Student: The target is a thioesterase from Sutterellaceae, with this sequence: MCDAIYRYDITVGSESIDLLGHVNNREYLRWMEEAATAHAAGLGWSFENLKAIRRAWVAREHWIEYLMPAFEGERLALFTWVQNLRGAASLRRYALRRGDDLLMTGATEWVFVDYERRRPVLVTPEMRASFPRVAEDDPRLEALGIARCVRWSPAPAHRGGA

The starting minibinder is: SDEEEIERRLRQAIDENEDMLRRLMGDEDAPILEARSSMDGANYRLRLRNEDGGVTLDAEIYKDDRGNFRMRRRIRYGPNPR

The predicted pose of the binder on its target:
Amino acid sequence: MCDAIYRYDITVGSESIDLLGHVNNREYLRWMEEAATAHAAGLGWSFENLKAIRRAWVAREHWIEYLMPAFEGERLALFTWVQNLRGAASLRRYALRRGDDLLMTGATEWVFVDYERRRPVLVTPEMRASFPRVAEDDPRLEALGIARCVRWSPAPAHRGGA
Amino acid sequence: SDEEEIERRLRQAIDENEDMLRRLMGDEDAPILEARSSMDGANYRLRLRNEDGGVTLDAEIYKDDRGNFRMRRRIRYGPNPR
């Protein structure tokens, strides 16, 4: 398992299923957070270690593209990696697979903050050195079938009118 | 028709995204400060905001290369990240 591209295995339990019989879209966000947390913990930056130095990663923004539904009992692989890390911000990407199927792609902008005041602070040189980065054109992404990035078009701007 | 399918997905997207916003706020009665929508070809866009501006949820329903309808979601926290 590559430390740069982290694999988080999921077996879909009944607790994740909505009244329509497929995974509640809220669950993908939960899985994204869990995978990011596990990846960081494995690199030495658990929530507990960060809290001990009065630091935290908090989300500023998520992007999620839902491609196919998932169902109870399915075995899924959520891949996650850090694309870049600049100043106080990290762009993390995600891709969820079921066998040959790509079910979801996503991204999160995580911000490193002072835990108590929730203000951005620069990542330390030690932390920056410990997080491998995966460029958008890294061939491993194509080989794993996870190179698709979430695509987002801005909403039309509103100016002085309704 | 495409128009009927878009309308069905719009109604579904509105319900799902309102529920999502309230769950992110931890308050099933959270007021929605802004609800806006627009149509551009086969693309439908929805924006929902909490009354205090702490969570913005954007959804876009679009048609992929194979003609299937898909959804993208953007969730932004501000001014206080979470």

Tutor: Every structure and binding outcome we discuss is computed, and none is measured.

Student: Suppose someone swaps Glu16Met + Leu24Gln + Pro79Trp into the binder. Is that an upgrade for binding?

Tutor: No, a predicted downgrade. Trp79 reaches from a binder loop to the target's Val58, Arg60, Val111, Val113 and Pro120, where proline has no lasting contact. Met16 settles against target Asn25, while position 24 still only grazes target Leu29. However, binder Pro81 leaves target Val58 and Arg60, and binder Arg23 stops packing against target Arg26. The bulky tryptophan may displace useful contacts, though its effect is not isolated.

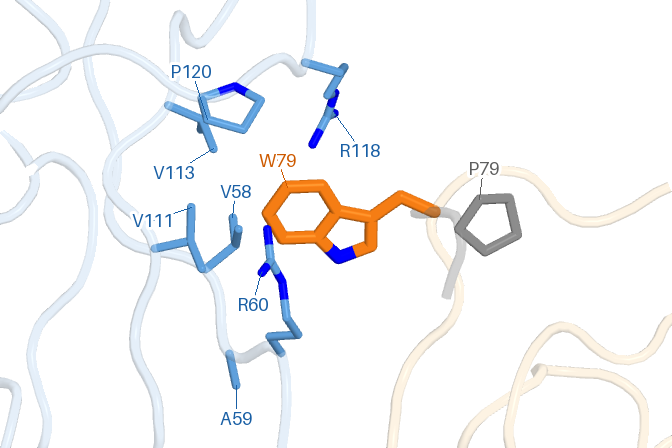
Pro79Trp near target Val58, Arg60, Val111, Val113 and Pro120, with the old side chain gray, the new one orange and target residues blue. Here and below, any dashes link polar atoms that lie close in one sampled model; the text counts only contacts that most of the models share.

Student: Is the effect of Tyr77Phe + Pro79Trp on affinity positive, negative, or null?

Tutor: Negative, as predicted against the starting design, which stays. Tyr77, on the binder's fourth strand, lies against target Ala59, Arg60 and His62 and makes a backbone hydrogen bond with Arg60. The variant cannot be placed reliably on the target, so there are no new contacts to explain the result.

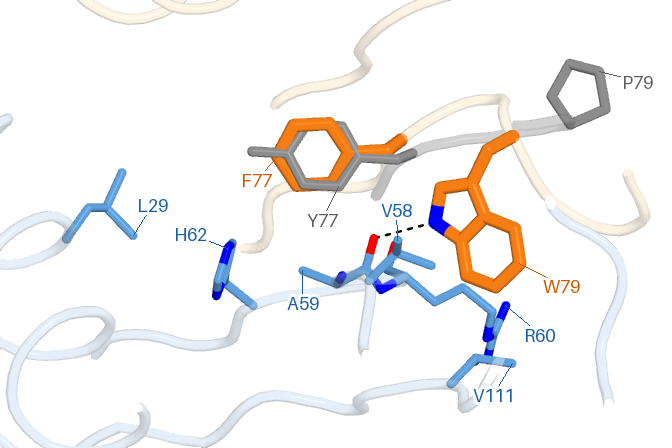
Tyr77Phe + Pro79Trp with target Val58, Ala59, Arg60 and His62.

Student: Does Arg45Glu + Arg73Val disrupt the binder's association with the target?

Tutor: No, association is predicted to improve, making this the best design so far. On the fourth strand, Val73 keeps the backbone hydrogen bond to target Ile64 and the packing against target Tyr66, giving up arginine's hydrogen bond to that tyrosine. Position 45, on the second strand, loses only a glancing contact, and binder Asp19 gains a salt bridge to target Arg26. Valine favors strands and may steady the pairing, but either mutation could be responsible.

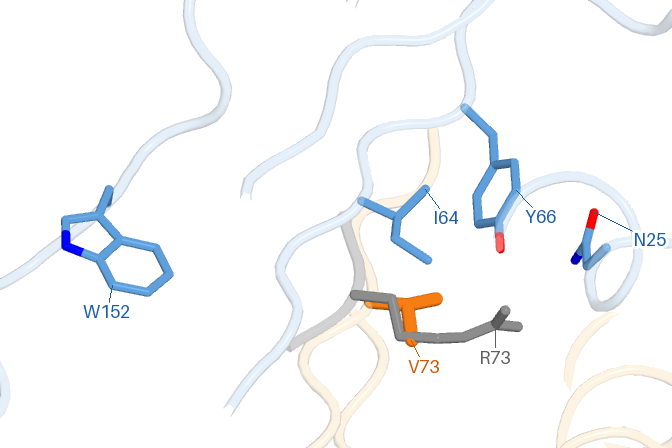
Arg73Val beside target Ile64 and Tyr66.

Student: On that new background, is Asn17Ser + Ile75His harmful or helpful to the complex?

Tutor: Very harmful, by prediction. Position 17, on the first helix, has no stable target contact either way. His75 retains isoleucine's backbone bond and packing with target His62, and binder Tyr77 even gains a hydrogen bond to that residue. The contacts do not explain so large a drop. Possibly the strand needs a nonpolar, branched side chain here.

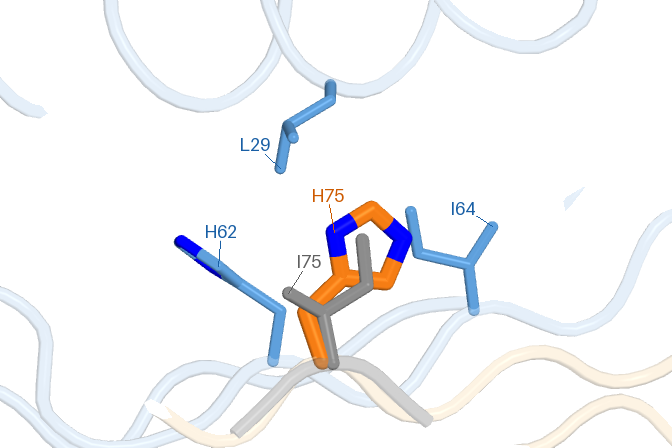
Ile75His among target Leu29, His62 and Ile64.

Student: After Ile75Thr + Tyr77Pro, does the binder attach better than before?

Tutor: No, it is expected to attach less well. Thr75 keeps both contacts with target His62. Pro77 still touches target Ala59 and His62, but loses the packing and backbone bond with target Arg60. Proline has no amide hydrogen to donate, so it plausibly frays this end of the strand pairing.

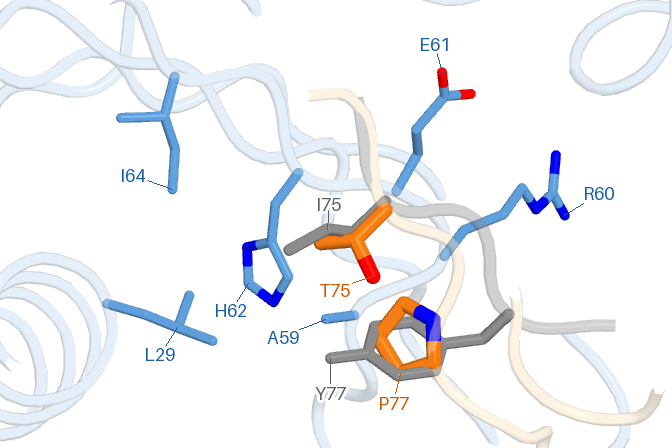
Ile75Thr + Tyr77Pro along target Ala59, Arg60 and His62.

Student: Would swapping in Glu16Lys + Leu24Ser + Tyr77His be an upgrade?

Tutor: No, a modelled downgrade. Lys16 turns a like-charge pairing with target Asp18 into a salt bridge, which looks attractive. Yet Ser24 hardly reaches target Leu29, which Leu24 packs against in the best design so far, and His77 holds target Arg60 while losing Ala59 and His62. The lost packing may outweigh the better charge match.

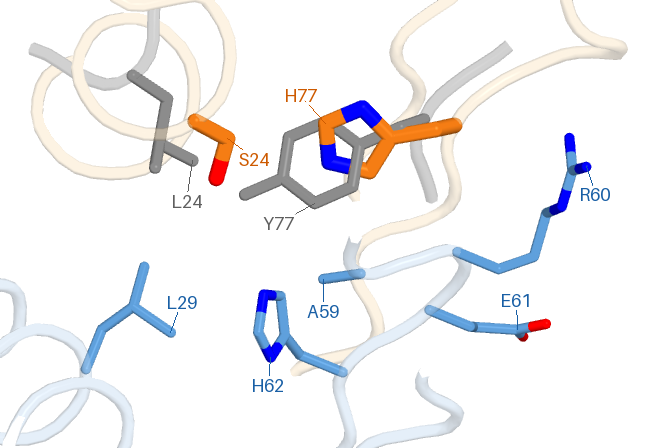
Leu24Ser + Tyr77His with target Leu29, Ala59, Arg60 and His62.

Student: Is the effect of Leu24Gln + Met71Gln on affinity positive, negative, or null?

Tutor: About null in the prediction, so neither is carried forward. Gln24 preserves the packing against target Leu29 and adds a hydrogen bond to target Glu33. Gln71, on the fourth strand, keeps methionine's backbone bond and packing with target Tyr66. Glutamine seems long enough to cover both surfaces despite its polar tip.

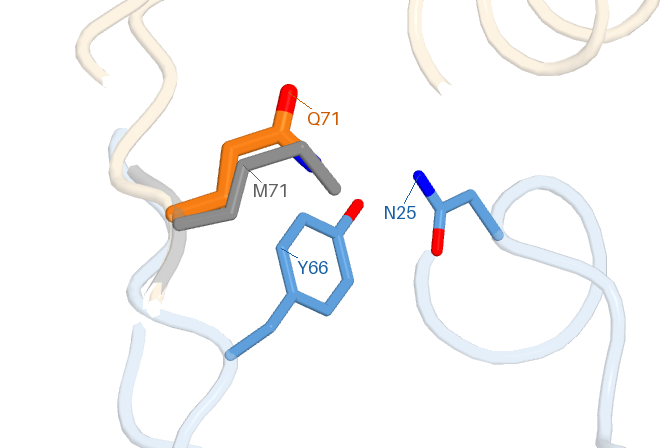
Met71Gln near target Asn25 and Tyr66.

Student: Does Arg70Trp + Arg72Gln disrupt association?

Tutor: Yes, the computed association is weaker. Trp70 still rests on target Leu67 and removes a positive charge near target Arg148. Gln72, however, gives up arginine's salt bridge and packing with target Glu65, and instead contacts target Arg151 and Trp152, hydrogen bonding to their backbone. Losing the charge pair is a likely cost, though the tryptophan may contribute.

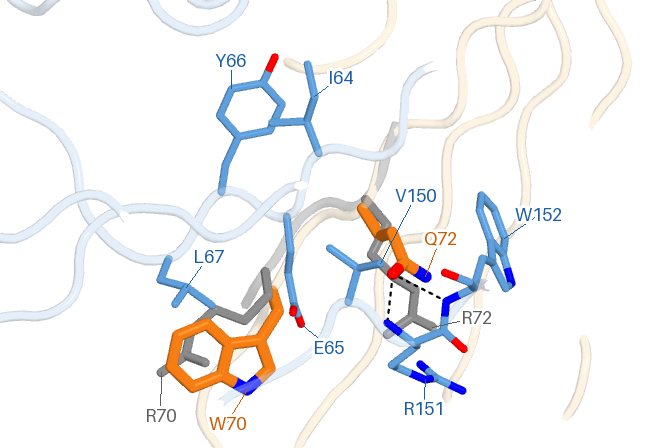
Arg70Trp + Arg72Gln with target Glu65, Leu67, Arg151 and Trp152.

Student: Is Val73Ser + Arg74Ile + Arg76Lys harmful or helpful?

Tutor: Harmful, according to the prediction. Ser73 keeps the backbone bond to target Ile64 but no longer packs against target Tyr66. Ile74 still lies against target Glu61 and Trp63, yet cannot form arginine's salt bridge with Glu61. Lys76 touches that glutamate as before. Either the lost packing or the lost charge could account for the decline.

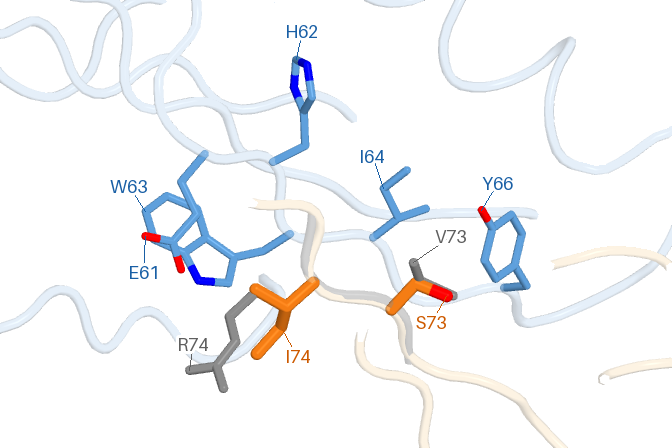
Val73Ser + Arg74Ile facing target Glu61, Trp63, Ile64 and Tyr66.

Student: Does the binder attach better after Leu24Met + Arg74Val + Arg76Leu?

Tutor: No, it is predicted to attach less well, despite added packing. Met24 stays on target Leu29, Val74 adds target Trp152, and Leu76 adds target Arg60. But both arginines beside target Glu61 are gone, along with the salt bridge from position 74. This suggests that nonpolar contact is a poor substitute for positive charge near that glutamate.

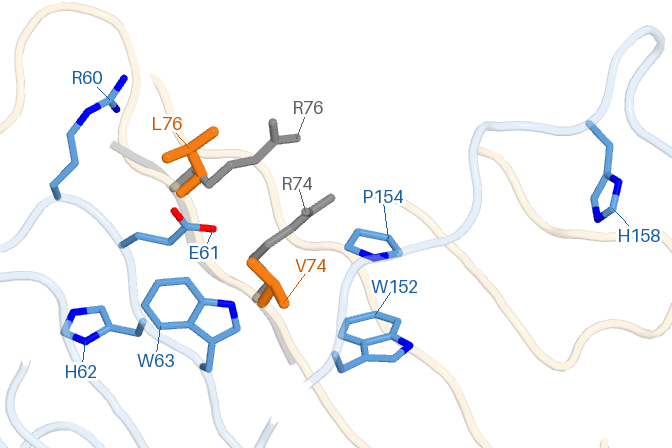
Arg74Val + Arg76Leu with target Arg60, Glu61, Trp63 and Trp152.

Student: Suppose Arg70Asn + Arg82Asp goes in. Is that an upgrade?

Tutor: No, the prediction is more of a wash, and the best design so far stands. Asn70 keeps the contact with target Leu67 while removing the like charge near target Arg148. Position 82, the binder's last residue, has no persistent contact before or after. Neither arginine appears essential.

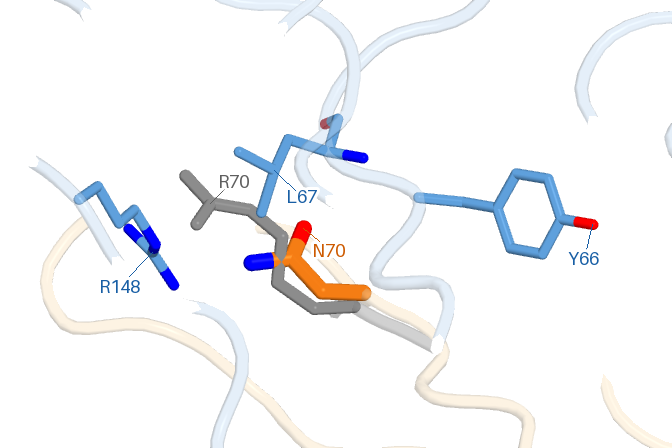
Arg70Asn near target Tyr66, Leu67 and Arg148.

Student: Is the effect of Arg47Tyr + Met71Gln on affinity positive, negative, or null?

Tutor: Positive, as computed, and this becomes the best design so far. The contacts offer no clear reason. Position 47, on the second strand, makes no stable target contact, Gln71 preserves the contacts with target Tyr66, and binder Glu16 loses a hydrogen bond to target Asn25. Since Met71Gln also appears in a neutral variant, Tyr47 might help through the binder's own fold, but neither variant isolates it.

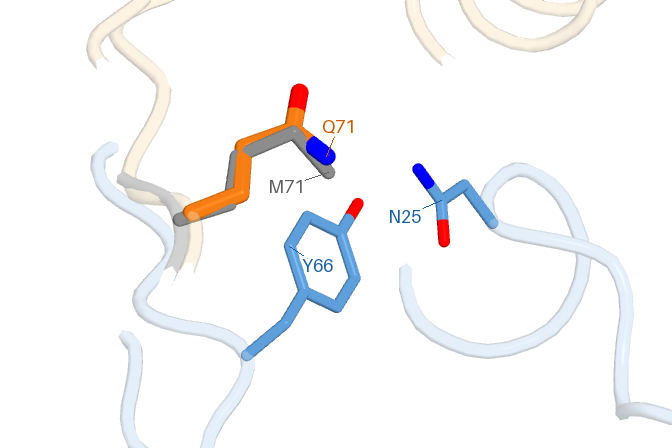
Met71Gln beside target Tyr66 and Asn25.

Student: With those two kept, does Arg23Ile + Arg82Leu disrupt association?

Tutor: Yes, association is predicted to suffer. On the first helix, Ile23 still packs against target Arg26 and removes the like-charge pairing, while Leu82 loses just a faint contact with target Arg118. Those changes leave the decline unexplained, so removing an apparent repulsion does not guarantee a gain.

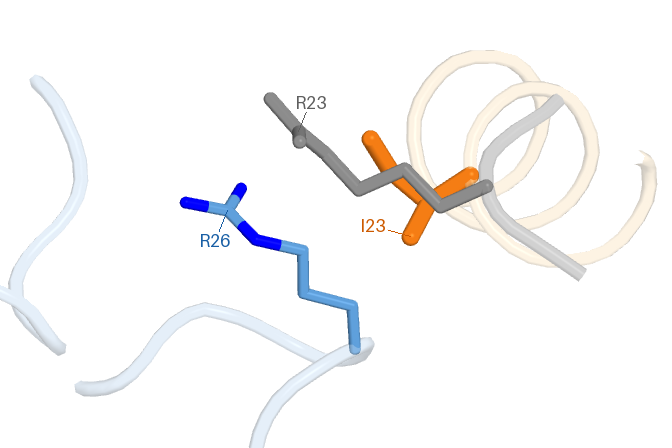
Arg23Ile next to target Arg26.

Student: Is Leu10Lys + Glu16Met + Tyr77Phe harmful or helpful to the complex?

Tutor: Helpful in the prediction, so all three join the best design so far. Met16 removes a negative charge near target Asp18 and packs against target Asn25. Phe77 loses tyrosine's hydrogen bond to target His62 but keeps the ring's packing and the backbone bond. Lys10 makes no lasting contact, and binder Pro81 gains packing against target Arg60. The credit cannot be divided. Both earlier losing variants with Met16 or Phe77 also carry Trp79, which casts suspicion on the tryptophan.

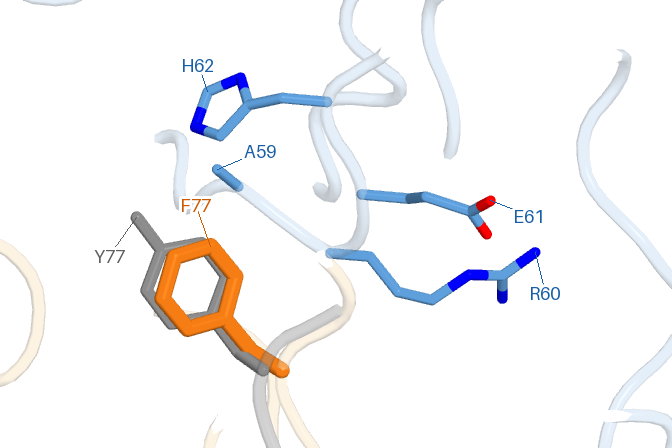
Tyr77Phe against target Ala59, Arg60 and His62.

Student: After Arg8Tyr + Asn43Glu, does the binder attach better?

Tutor: No, it is expected to attach far less well. Neither original residue has a stable target contact. Tyr8, on the first helix, only brushes target Leu20, and Glu43, on the second strand, only brushes target Ala155. Such small contacts do not explain the loss, which might arise within the binder's fold.

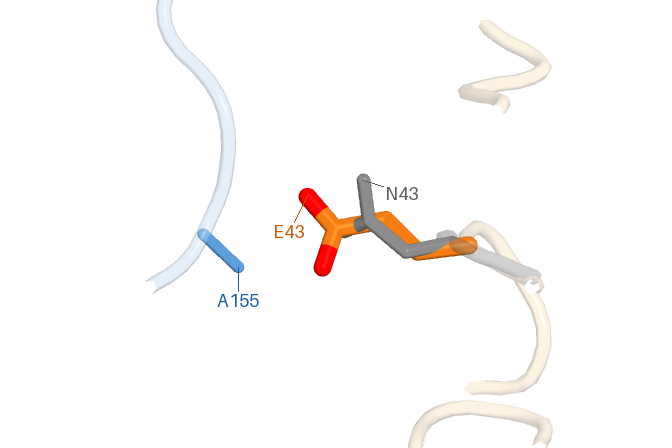
Asn43Glu near target Ala155.

Student: Would Met20Phe + Thr56His be an upgrade for binding?

Tutor: No, a computed downgrade. Met20, on the first helix, fits against target Asn25, Arg26 and Leu29. Phe20 keeps only the last two, and binder Met16 also loses target Asn25. His56, on the third strand, has no regular target contact. A rigid ring may fit this helical patch less well than flexible methionine, although His56 could matter indirectly.

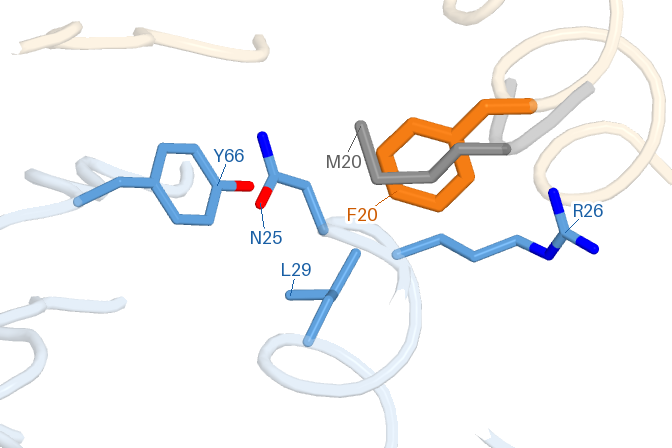
Met20Phe among target Asn25, Arg26 and Leu29.

Student: Is the effect of Glu60Ile + Arg74Asn + Pro81Met on affinity positive, negative, or null?

Tutor: Negative, by prediction. Asn74 replaces the salt bridge to target Glu61 with a hydrogen bond and loses target Trp152. Ile60 drops a slight contact with that tryptophan, and binder Asp58 and Arg72 also come away from it. Met81 only skims the target, whereas proline rests on target Val58 and Arg60. Any of these losses may contribute.

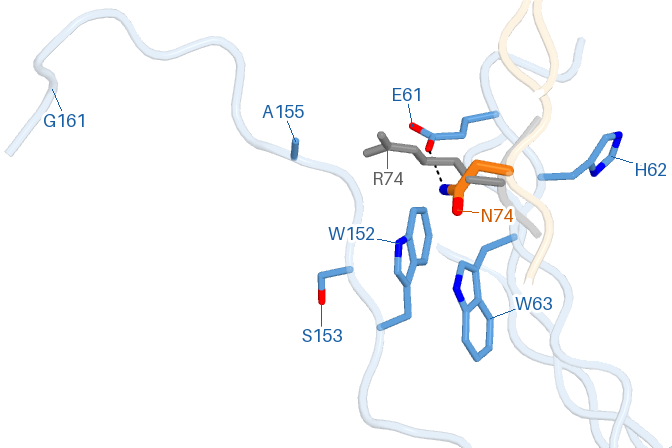
Arg74Asn with target Glu61, Trp63 and Trp152.

Student: Does Asp19Glu + Arg74Lys disrupt association?

Tutor: No, predicted association is about unchanged, and the variant is not kept. Glu19 preserves the salt bridge to target Arg26. Lys74 still packs against target Glu61 and Trp63, though without the salt bridge or the contact with target Trp152. Every variant with an uncharged residue at 74 fares worse, so nearby positive charge may matter more than that particular bridge.

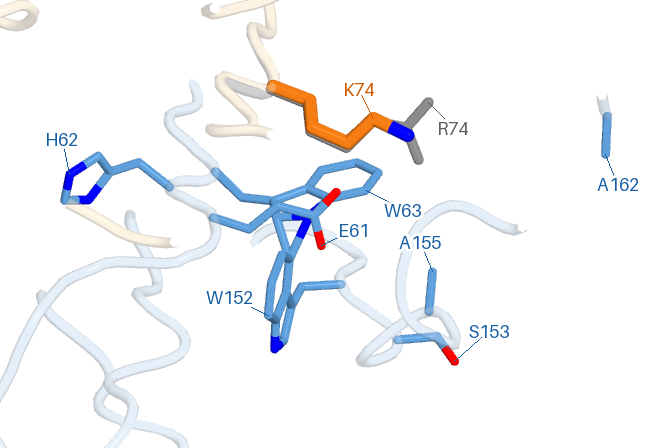
Arg74Lys with target Glu61, Trp63 and Trp152.

Student: Which design is best overall?

Tutor: The one carrying Leu10Lys + Glu16Met + Arg45Glu + Arg47Tyr + Met71Gln + Arg73Val + Tyr77Phe. It is predicted to bind far better than the start, with a confidently modelled interface. Its sequence is: SDEEEIERRKRQAIDMNEDMLRRLMGDEDAPILEARSSMDGANYELYLRNEDGGVTLDAEIYKDDRGNFRQRVRIRFGPNPR

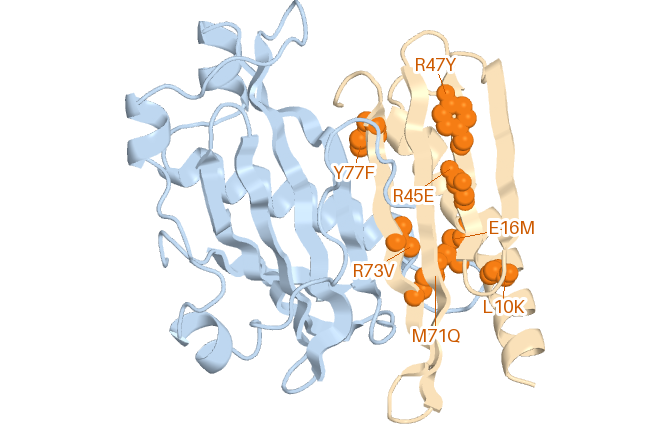
The final complex, with the target pale blue, the binder pale orange and side chains that differ from the start as orange spheres.

Student: What does this target want from a binder?

Tutor: The predictions favor a strand that pairs with the target's own, with binder positions 71, 73, 75 and 77 making backbone bonds to target Tyr66, Ile64, His62 and Arg60. They favor nonpolar, branched side chains at 73 and 75, and phenylalanine or tyrosine at 77. On the strand's other face, they favor positive residues: Arg72 by target Glu65, and arginine or lysine at 74 by target Glu61, with Arg76 alongside.

On the binder's helix, the preferred arrangement has methionines at 16 and 20 against target Asn25, an acidic residue at 19 for target Arg26, and a side chain at 24 long enough to reach target Leu29. In the closing loop, Pro81 covers target Val58 and Arg60.

The predictions disfavor variants with tryptophan at 79, proline or histidine at 77, serine at 73, polar residues at 75, or no positive charge at 72 or 74. These preferences are inferred from mutations made in groups. Extra contacts alone do not ensure better predicted binding, and positions that scarcely meet the target can still matter greatly.